# Reading a nanobody interface against a CAP-Gly domain

A tryptophan, with its broad double ring, is the most distinctive residue of this site on a CAP-Gly domain-containing protein from Mucilaginibacter oryzae. It lies among strands rich in hydrophobic residues, bordered by more polar loops. The binder is a 126-residue nanobody (VHH).

Target sequence: MNNENLAVGTRLRYTGKLFEGFDPQVPQAVFLGYDSNSWTGIWINYRGVVRFVSLSDIEVDKPLTEQ

Starting nanobody: QVQLVESGGGLVQAGDSLRLSCAASGRTSRTLFMAWFRQAPGKEREFVAAIFLRFGVMYYADSVRGRFTISKDNAKNTVNLRMNSLKSEDTAIYYCAALEGGRALRPTSPDQYDYWGQGTQVTVSS

Backbone model:
């Protein structure tokens, strides 16, 4: 069940539909917060632009695991 | 329909600290960002700091990172700028700004801000 809350600053990968200015080679974004008026709406920072997107459009981008 | 009033400006010595405040009134419930910009004589208005009011995420210009701190006081509906280690280069008129609405925002761009205060002068002498 998908009930974990993301923390502000969590690194994400954007996996949703293309938007103007999205570069598939640079999918990284940063989680900013949940929108209070939408069940799936979130705010992210993508390369300096603060965007409203859906939770279904992102994955957590975990750092490389130390060996 | 948002009114912004800055306060706290003044004349200080290099190395001093100063705290600016921006009081917001009117229909503030739609405001997403509040920010500080500054303008020195003969220069363009430049970004200083911004805060995403809903989530408390803060943005700083490189020239002030580590010295200035933006914060909000929800009870008083104010945003503050604490300025430490002031330099003569920080001399400027400081403006408070508020950004409403939108789904793709550039909080460091002055063109995106809908409301502006009248400004408060900060003068840092050597």
């Amino acid at each position: 069940m998908n009930n974990e809350n993301l923390a502000v600053g969590t690194r994400l990968r954007y996996t949703g539909k293309l938007f103007e200015g999205f570069d598939p080679q640079v999918p990284q974004a940063v989680f900013l917060g949940y929108d209070s008026n939408s069940w799936t709406g979130i705010w992210i920072n993508y390369r300096g632009v603060v965007r409203f997107v859906s939770l279904s459009d992102i994955e957590v981008d975990k750092p490389l695991t130390e060996q | 329909q948002v009114q912004l009033v800055e306060s706290g400006g003044g004349l200080v010595q290099a190395g001093d600290s100063l705290r600016l405040s921006c009081a917001a009134s009117g229909r503030t419930s739609r405001t997403l960002f509040m920010a500080w910009f500054r303008q020195a004589p003969g220069k363009e208005r430049e970004f200083v700091a911004a805060i995403f009011l809903r989530f408390g995420v803060m943005y700083y210009a490189d020239s002030v990172r580590g010295r200035f701190t933006i914060s909000k006081d929800n009870a008083k509906n104010t945003v503050n700028l604490r300025m430490n280690s002031l330099k003569s280069e920080d001399t400027a008129i400081y403006y408070c700004a508020a950004l409403e609405g939108g789904r793709a925002l550039r909080p460091t761009s002055p063109d995106q801000y809908d409301y502006w205060g009248q400004g408060t002068q900060v003068t840092v002498s050597s």

Residues are numbered sequentially along each chain, not by an antibody scheme. Every structure here, and every gain, loss or lack of change, is a computational estimate rather than a measurement.

Each variant carries a mutation in the nanobody and is compared with the parent sequence, the best design up to that point. The first parent is the starting nanobody, whose position on the target cannot be modelled reliably.

## 1. F52->M

What happens when F52->M replaces an aromatic ring in CDR2 with a flexible chain?

Result: Predicted binding is weaker. Neither the parent nor the variant settles into a reliable pose, so there are no contacts to explain the difference. Methionine is hydrophobic too, but lacks the flat, rigid surface of phenylalanine, which may matter here. The nanobody keeps F52.

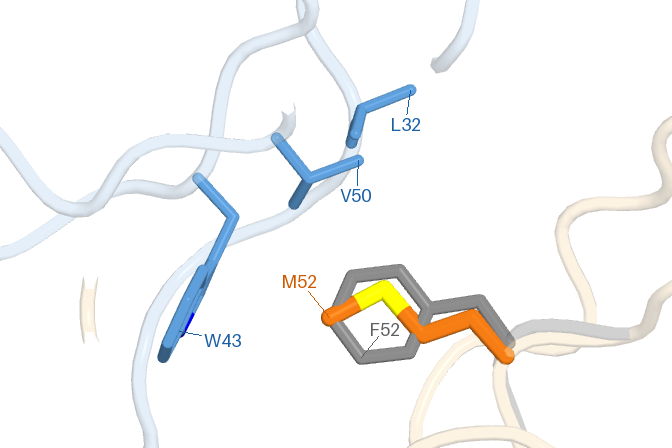
F52->M near target L32, W43 and V50, with the old side chain in gray, the new one in orange and the target's residues in blue. Each close-up shows one of several predicted models, with close polar atoms joined by dashes; the text counts only contacts that most of the models share.

## 2. Y59->F

Still in CDR2, Y59->F removes a hydroxyl and keeps the ring. How does the design respond?

Result: The predicted effect is positive. Where the parent has no dependable placement, the variant has a defined one, with F59 resting against target V50. A valine side chain offers no hydrogen-bond partner, so a wholly nonpolar ring plausibly suits this spot better. F59 is carried forward.

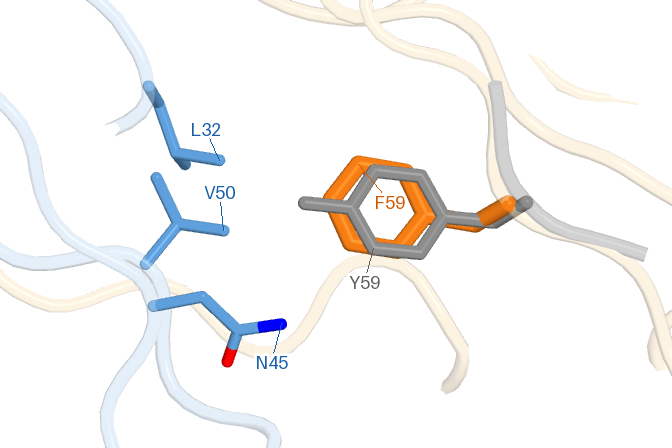
Y59->F with target L32, N45 and V50.

## 3. A104->G

What does removing a methyl group from CDR3, through A104->G, do?

Result: Predicted affinity decreases sharply. A104 only grazes target V49, V50 and R51, yet with glycine the complex can no longer be modelled with confidence. So little contact is at stake that the likelier cause is the backbone: glycine allows many more conformations, making the loop costlier to hold in place. A104 stays.

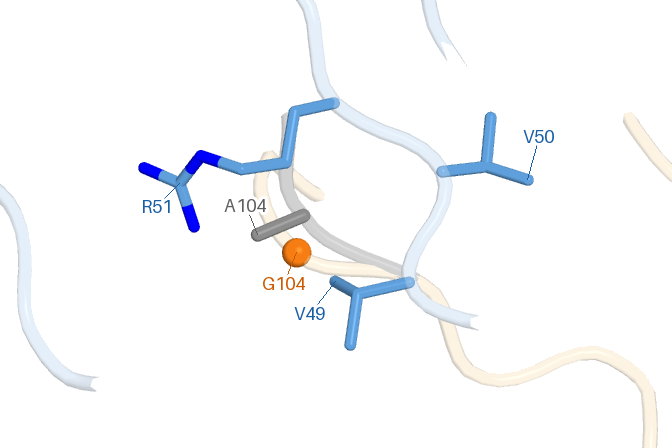
A104->G with target V49, V50 and R51.

## 4. R103->P

One position earlier, how does CDR3 take to the conformational restraint of R103->P?

Result: This mutation is expected to hurt. In the parent, R103 lies against target F52, and their backbones share a hydrogen bond. With proline, the pose becomes uncertain. Proline has no amide hydrogen to donate and restricts backbone angles, either of which could upset pairing with a target strand. The parent keeps R103.

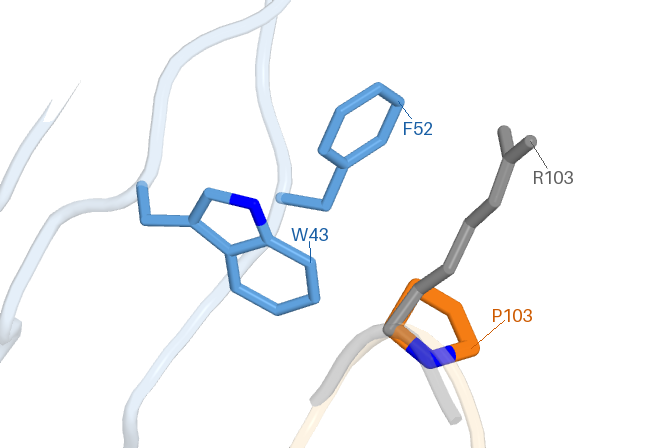
R103->P with target W43 and F52.

## 5. L105->I

Does it matter where a CDR3 side chain branches, the only difference in L105->I?

Result: Predicted binding is stronger. Both residues form a backbone-to-backbone hydrogen bond with target V50, so the contacts do not account for the gain. One possibility is that isoleucine, branched close to the main chain, favors the extended shape that strand pairing requires. I105 joins the parent sequence.

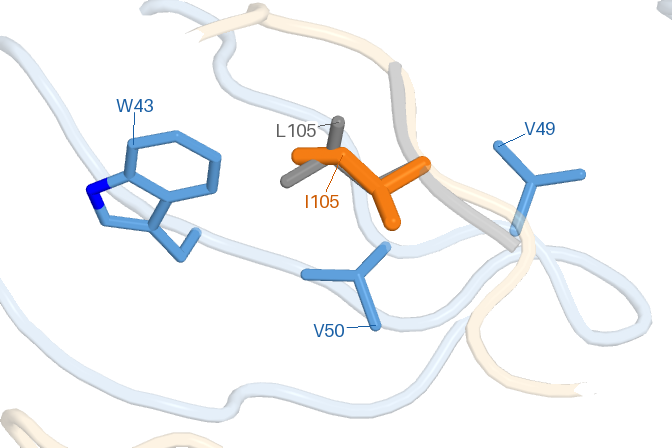
L105->I with target W43, V49 and V50.

## 6. R103->K

What follows when R103->K exchanges one long, positive side chain in CDR3 for another?

Result: The predicted effect is neutral. Like arginine, lysine leans on target F52 and keeps the backbone hydrogen bond to it. Arginine's guanidinium tip therefore seems dispensable, although this variant says nothing about the charge itself. With no clear gain, R103 remains.

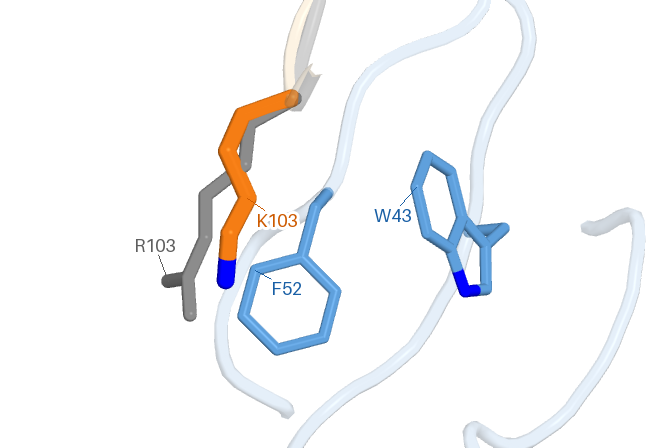
R103->K with target W43 and F52.

## 7. R103->Q

And what if the charge is removed from that position by R103->Q?

Result: Predicted affinity is essentially unchanged. Glutamine preserves both the backbone bond and the packing with target F52. Taken with lysine and proline, this suggests that the position depends more on its main chain than on a positive charge. The parent is retained.

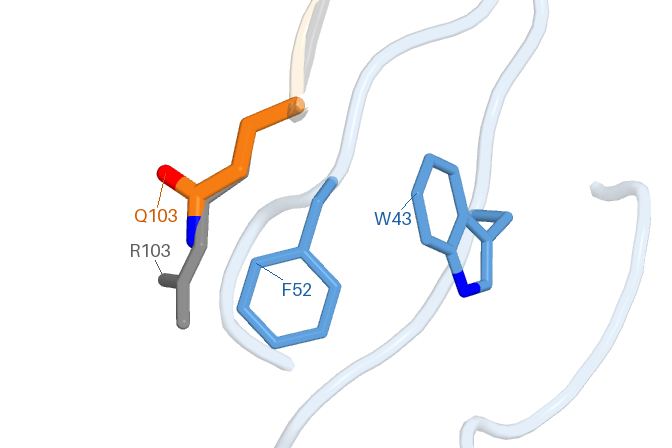
R103->Q with target W43 and F52.

## 8. F55->L

Back in CDR2, how does an aliphatic side chain compare with an aromatic one in F55->L?

Result: The change is expected to help. F55 covers target G33, Y34 and W43. Leucine keeps G33 and W43 but gives up Y34 for target L32, while the nanobody's F52 loses its own contact with that leucine.

Because glycine has no side chain, target G33 probably leaves a shallow hollow between its bulkier neighbors, and a compact, branched residue may fit there better than a ring. L55 is carried forward.

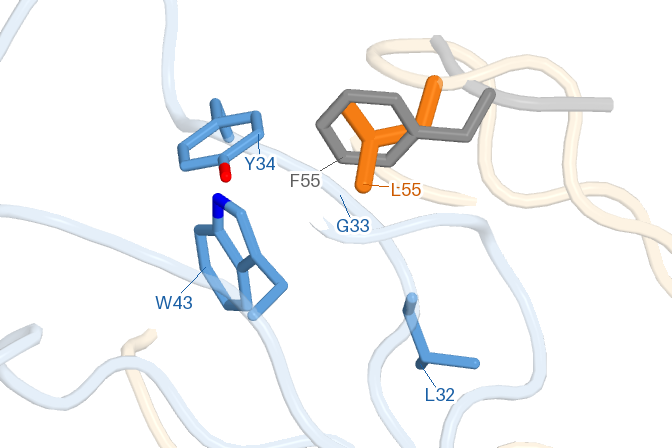
F55->L with target L32, G33, Y34 and W43.

## 9. F52->R

What is the effect of placing a charged residue in CDR2 with F52->R?

Result: Predicted binding is much weaker. The nanobody's F52 sits against target W43 and V50, and with arginine no trustworthy pose remains. Burying a charge against these nonpolar groups is likely to be costly. Since uncharged methionine also fares worse in an earlier parent, the ring's shape probably counts as well. F52 stays.

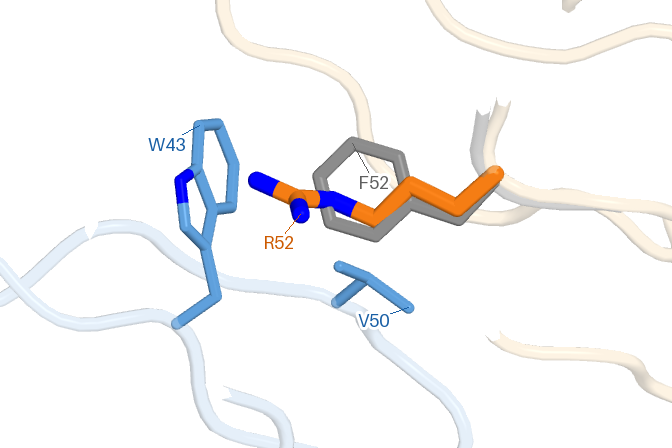
F52->R with target W43 and V50, the variant laid onto the earlier design's pose.

## 10. R103->K

How does R103->K behave now that the parent sequence contains L55?

Result: Again, predicted affinity holds about level. Lysine reproduces arginine's backbone hydrogen bond and packing with target F52. The change in CDR2 does not appear to alter what this CDR3 position accepts, and R103 is kept.

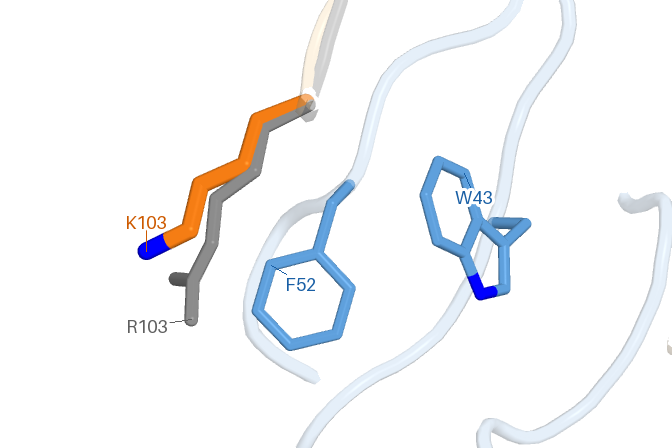
R103->K in the L55 parent, with target W43 and F52.

## 11. G102->A

What comes of adding a methyl group to CDR3 through G102->A?

Result: The mutation is expected neither to help nor to hurt. Glycine just brushes target W43, and alanine does the same. There seems to be room for a methyl, but it finds no substantial new contact. The parent keeps G102.

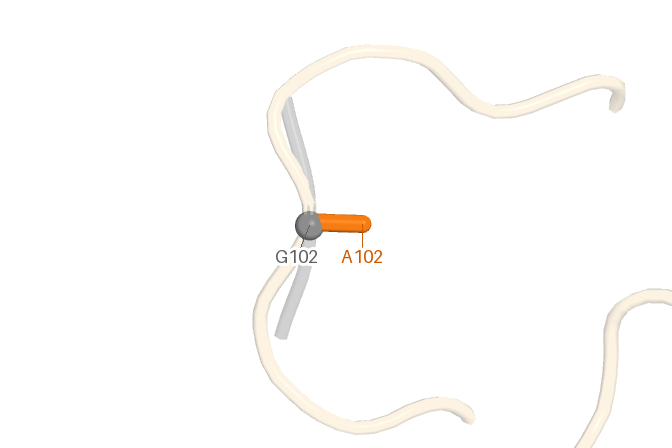
G102->A, with no target residue close enough to be drawn.

## 12. L99->R

Near the start of CDR3, what does L99->R do by trading a hydrophobic residue for a charged one?

Result: Predicted affinity increases. Neither residue touches the target consistently, but contacts shift elsewhere. The nanobody's A104 now packs against target R51, and its R106 against target V49, while its V57 eases away from target L32.

The benefit is presumably indirect, perhaps a change in how CDR3 sits along the target strand. The contacts do not show how arginine would bring that about. R99 enters the parent sequence.

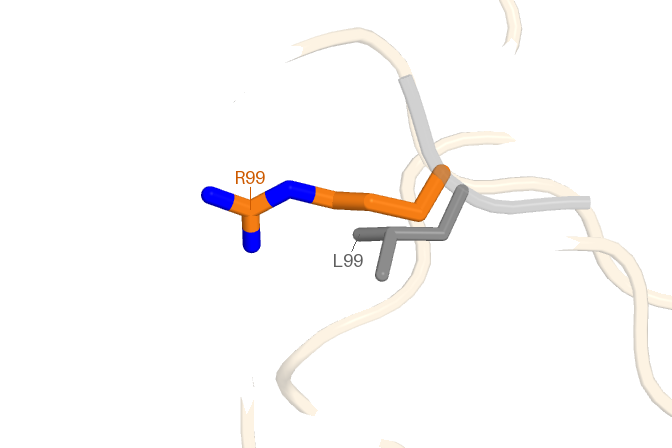
L99->R, with no target residue near enough to be shown.

## 13. R54->L

How does the opposite exchange, charged for hydrophobic, play out in CDR2 with R54->L?

Result: Predicted binding is about the same. R54 forms a salt bridge with D35 in a target loop. Leucine cannot, but it meets target W43 instead, and the nanobody's V57 regains its packing against target L32. The new nonpolar contacts may offset the lost charge pair, or that pair may contribute little. R54 is retained.

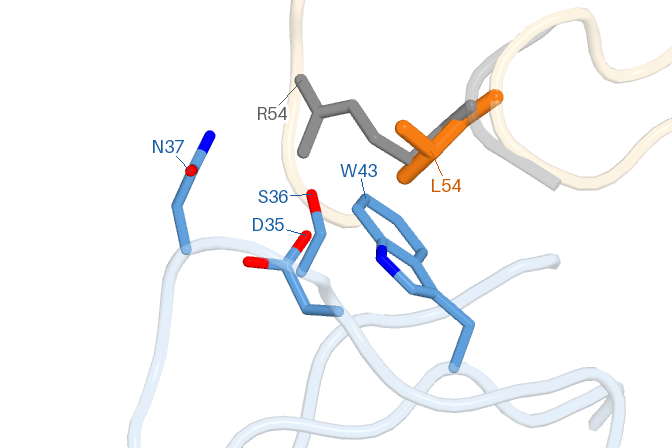
R54->L with target D35, S36, N37 and W43.

## 14. G102->L

What happens when G102->L puts a larger hydrophobic side chain into CDR3?

Result: The predicted effect is strongly negative. Leucine does press against target W43, which glycine only skims, so the added contact alone would be a misleading guide. As alanine is tolerated, bulk is the likely problem: leucine may crowd the interface or force the loop out of its preferred shape. G102 stays.

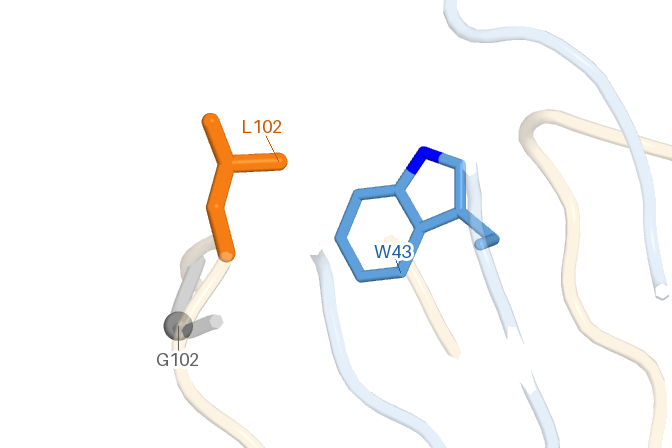
G102->L with target W43.

## 15. R103->N

How does a short, polar side chain perform in CDR3 when R103->N is made?

Result: There is no appreciable change in predicted affinity. Asparagine maintains the packing against target F52 and the hydrogen bond between backbones. Length now appears as flexible as charge, and proline is the only replacement tried here that is predicted to hurt. The parent is unchanged.

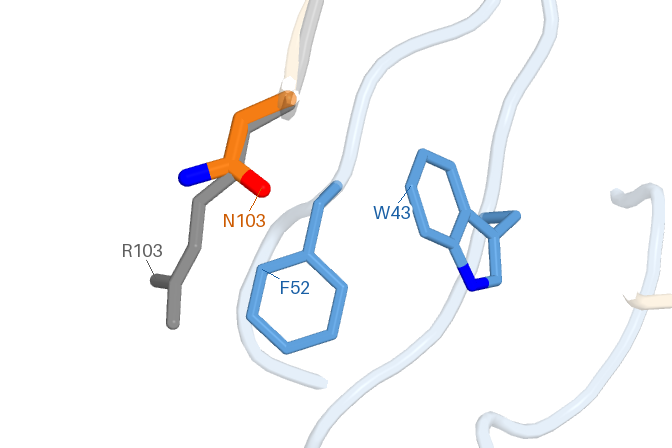
R103->N with target W43 and F52.

## 16. V57->I

In CDR2, what difference does the extra carbon of V57->I make?

Result: The predicted effect is negligible. Valine makes only glancing contact with target L32, whereas isoleucine reaches far enough to nestle against it. The chemistry is compatible, but this contact may be too peripheral to add much. V57 is kept.

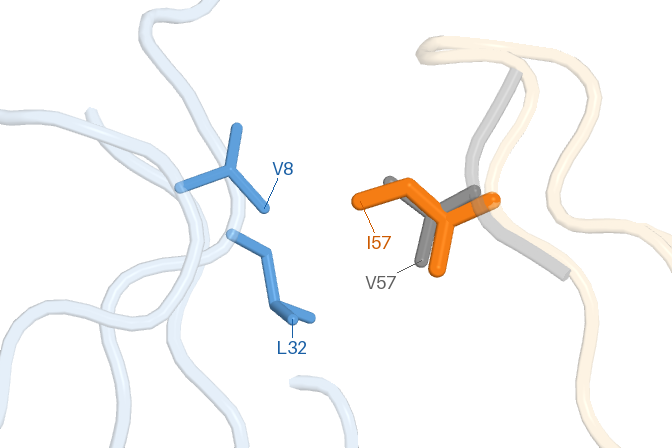
V57->I with target V8 and L32.

## 17. L32->M

What does L32->M, in the nanobody's CDR1, achieve with a longer, unbranched side chain?

Result: Predicted binding is neither stronger nor weaker. The nanobody's L32 lies at the fringe of target W43, and methionine makes fuller contact with the ring. Any benefit may be cancelled by the cost of ordering a more flexible chain. The nanobody keeps L32.

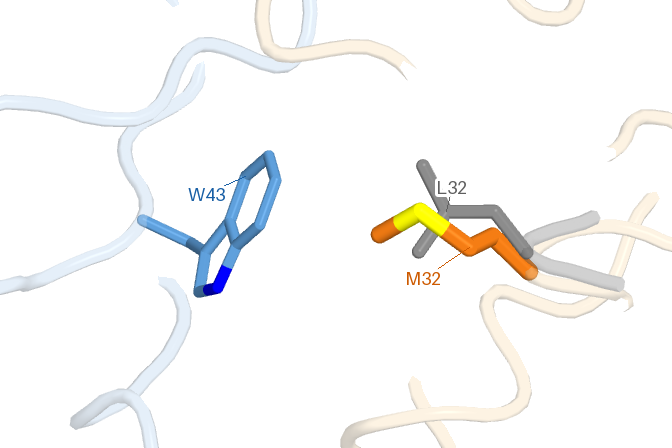
Nanobody L32->M with target W43.

## The best design

The best design combines Y59->F + L105->I + F55->L + L99->R. Its predicted binding is much stronger than that of the starting nanobody, and its interface is modelled with confidence.

Final nanobody: QVQLVESGGGLVQAGDSLRLSCAASGRTSRTLFMAWFRQAPGKEREFVAAIFLRLGVMFYADSVRGRFTISKDNAKNTVNLRMNSLKSEDTAIYYCAAREGGRAIRPTSPDQYDYWGQGTQVTVSS

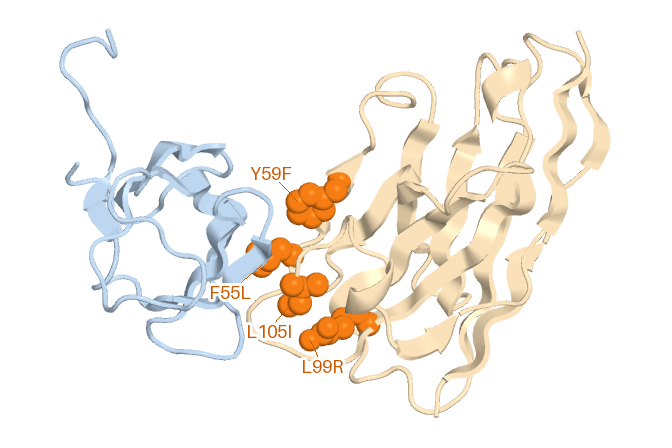
The whole final complex, with the target in pale blue, the nanobody in pale orange and the side chains that differ from the start as orange spheres.

## What this target wants from a binder

The predictions favor well-fitted nonpolar side chains over target W43 and V50. In the nanobody, that means aromatic F52 against both, phenylalanine rather than tyrosine at 59 beside target V50, and leucine rather than phenylalanine at 55, across target L32, G33 and W43. Nanobody F33 and P107 also cover target V50, though neither is varied here.

They also favor a CDR3 that pairs with the target's strand, through backbone hydrogen bonds from nanobody 103 to target F52 and from 105 to target V50. Position 103 accepts arginine, lysine, glutamine or asparagine. Alanine is preferred to glycine at 104, and isoleucine to leucine at 105. Nanobody R106, also untested, extends the interface along target G48 and V49 and hydrogen-bonds to the backbone of target R47. Arginine at nanobody 99 appears to help indirectly, while position 54 does about equally well with a salt bridge to target D35 or a leucine against target W43.

The nanobody changes to avoid, according to the predictions, are methionine and especially arginine at 52, proline at 103, glycine at 104, and a side chain as bulky as leucine at 102, where glycine or alanine fits. Extra contact is not enough in itself: closer packing from nanobody positions 32 and 57 brings no clear predicted gain.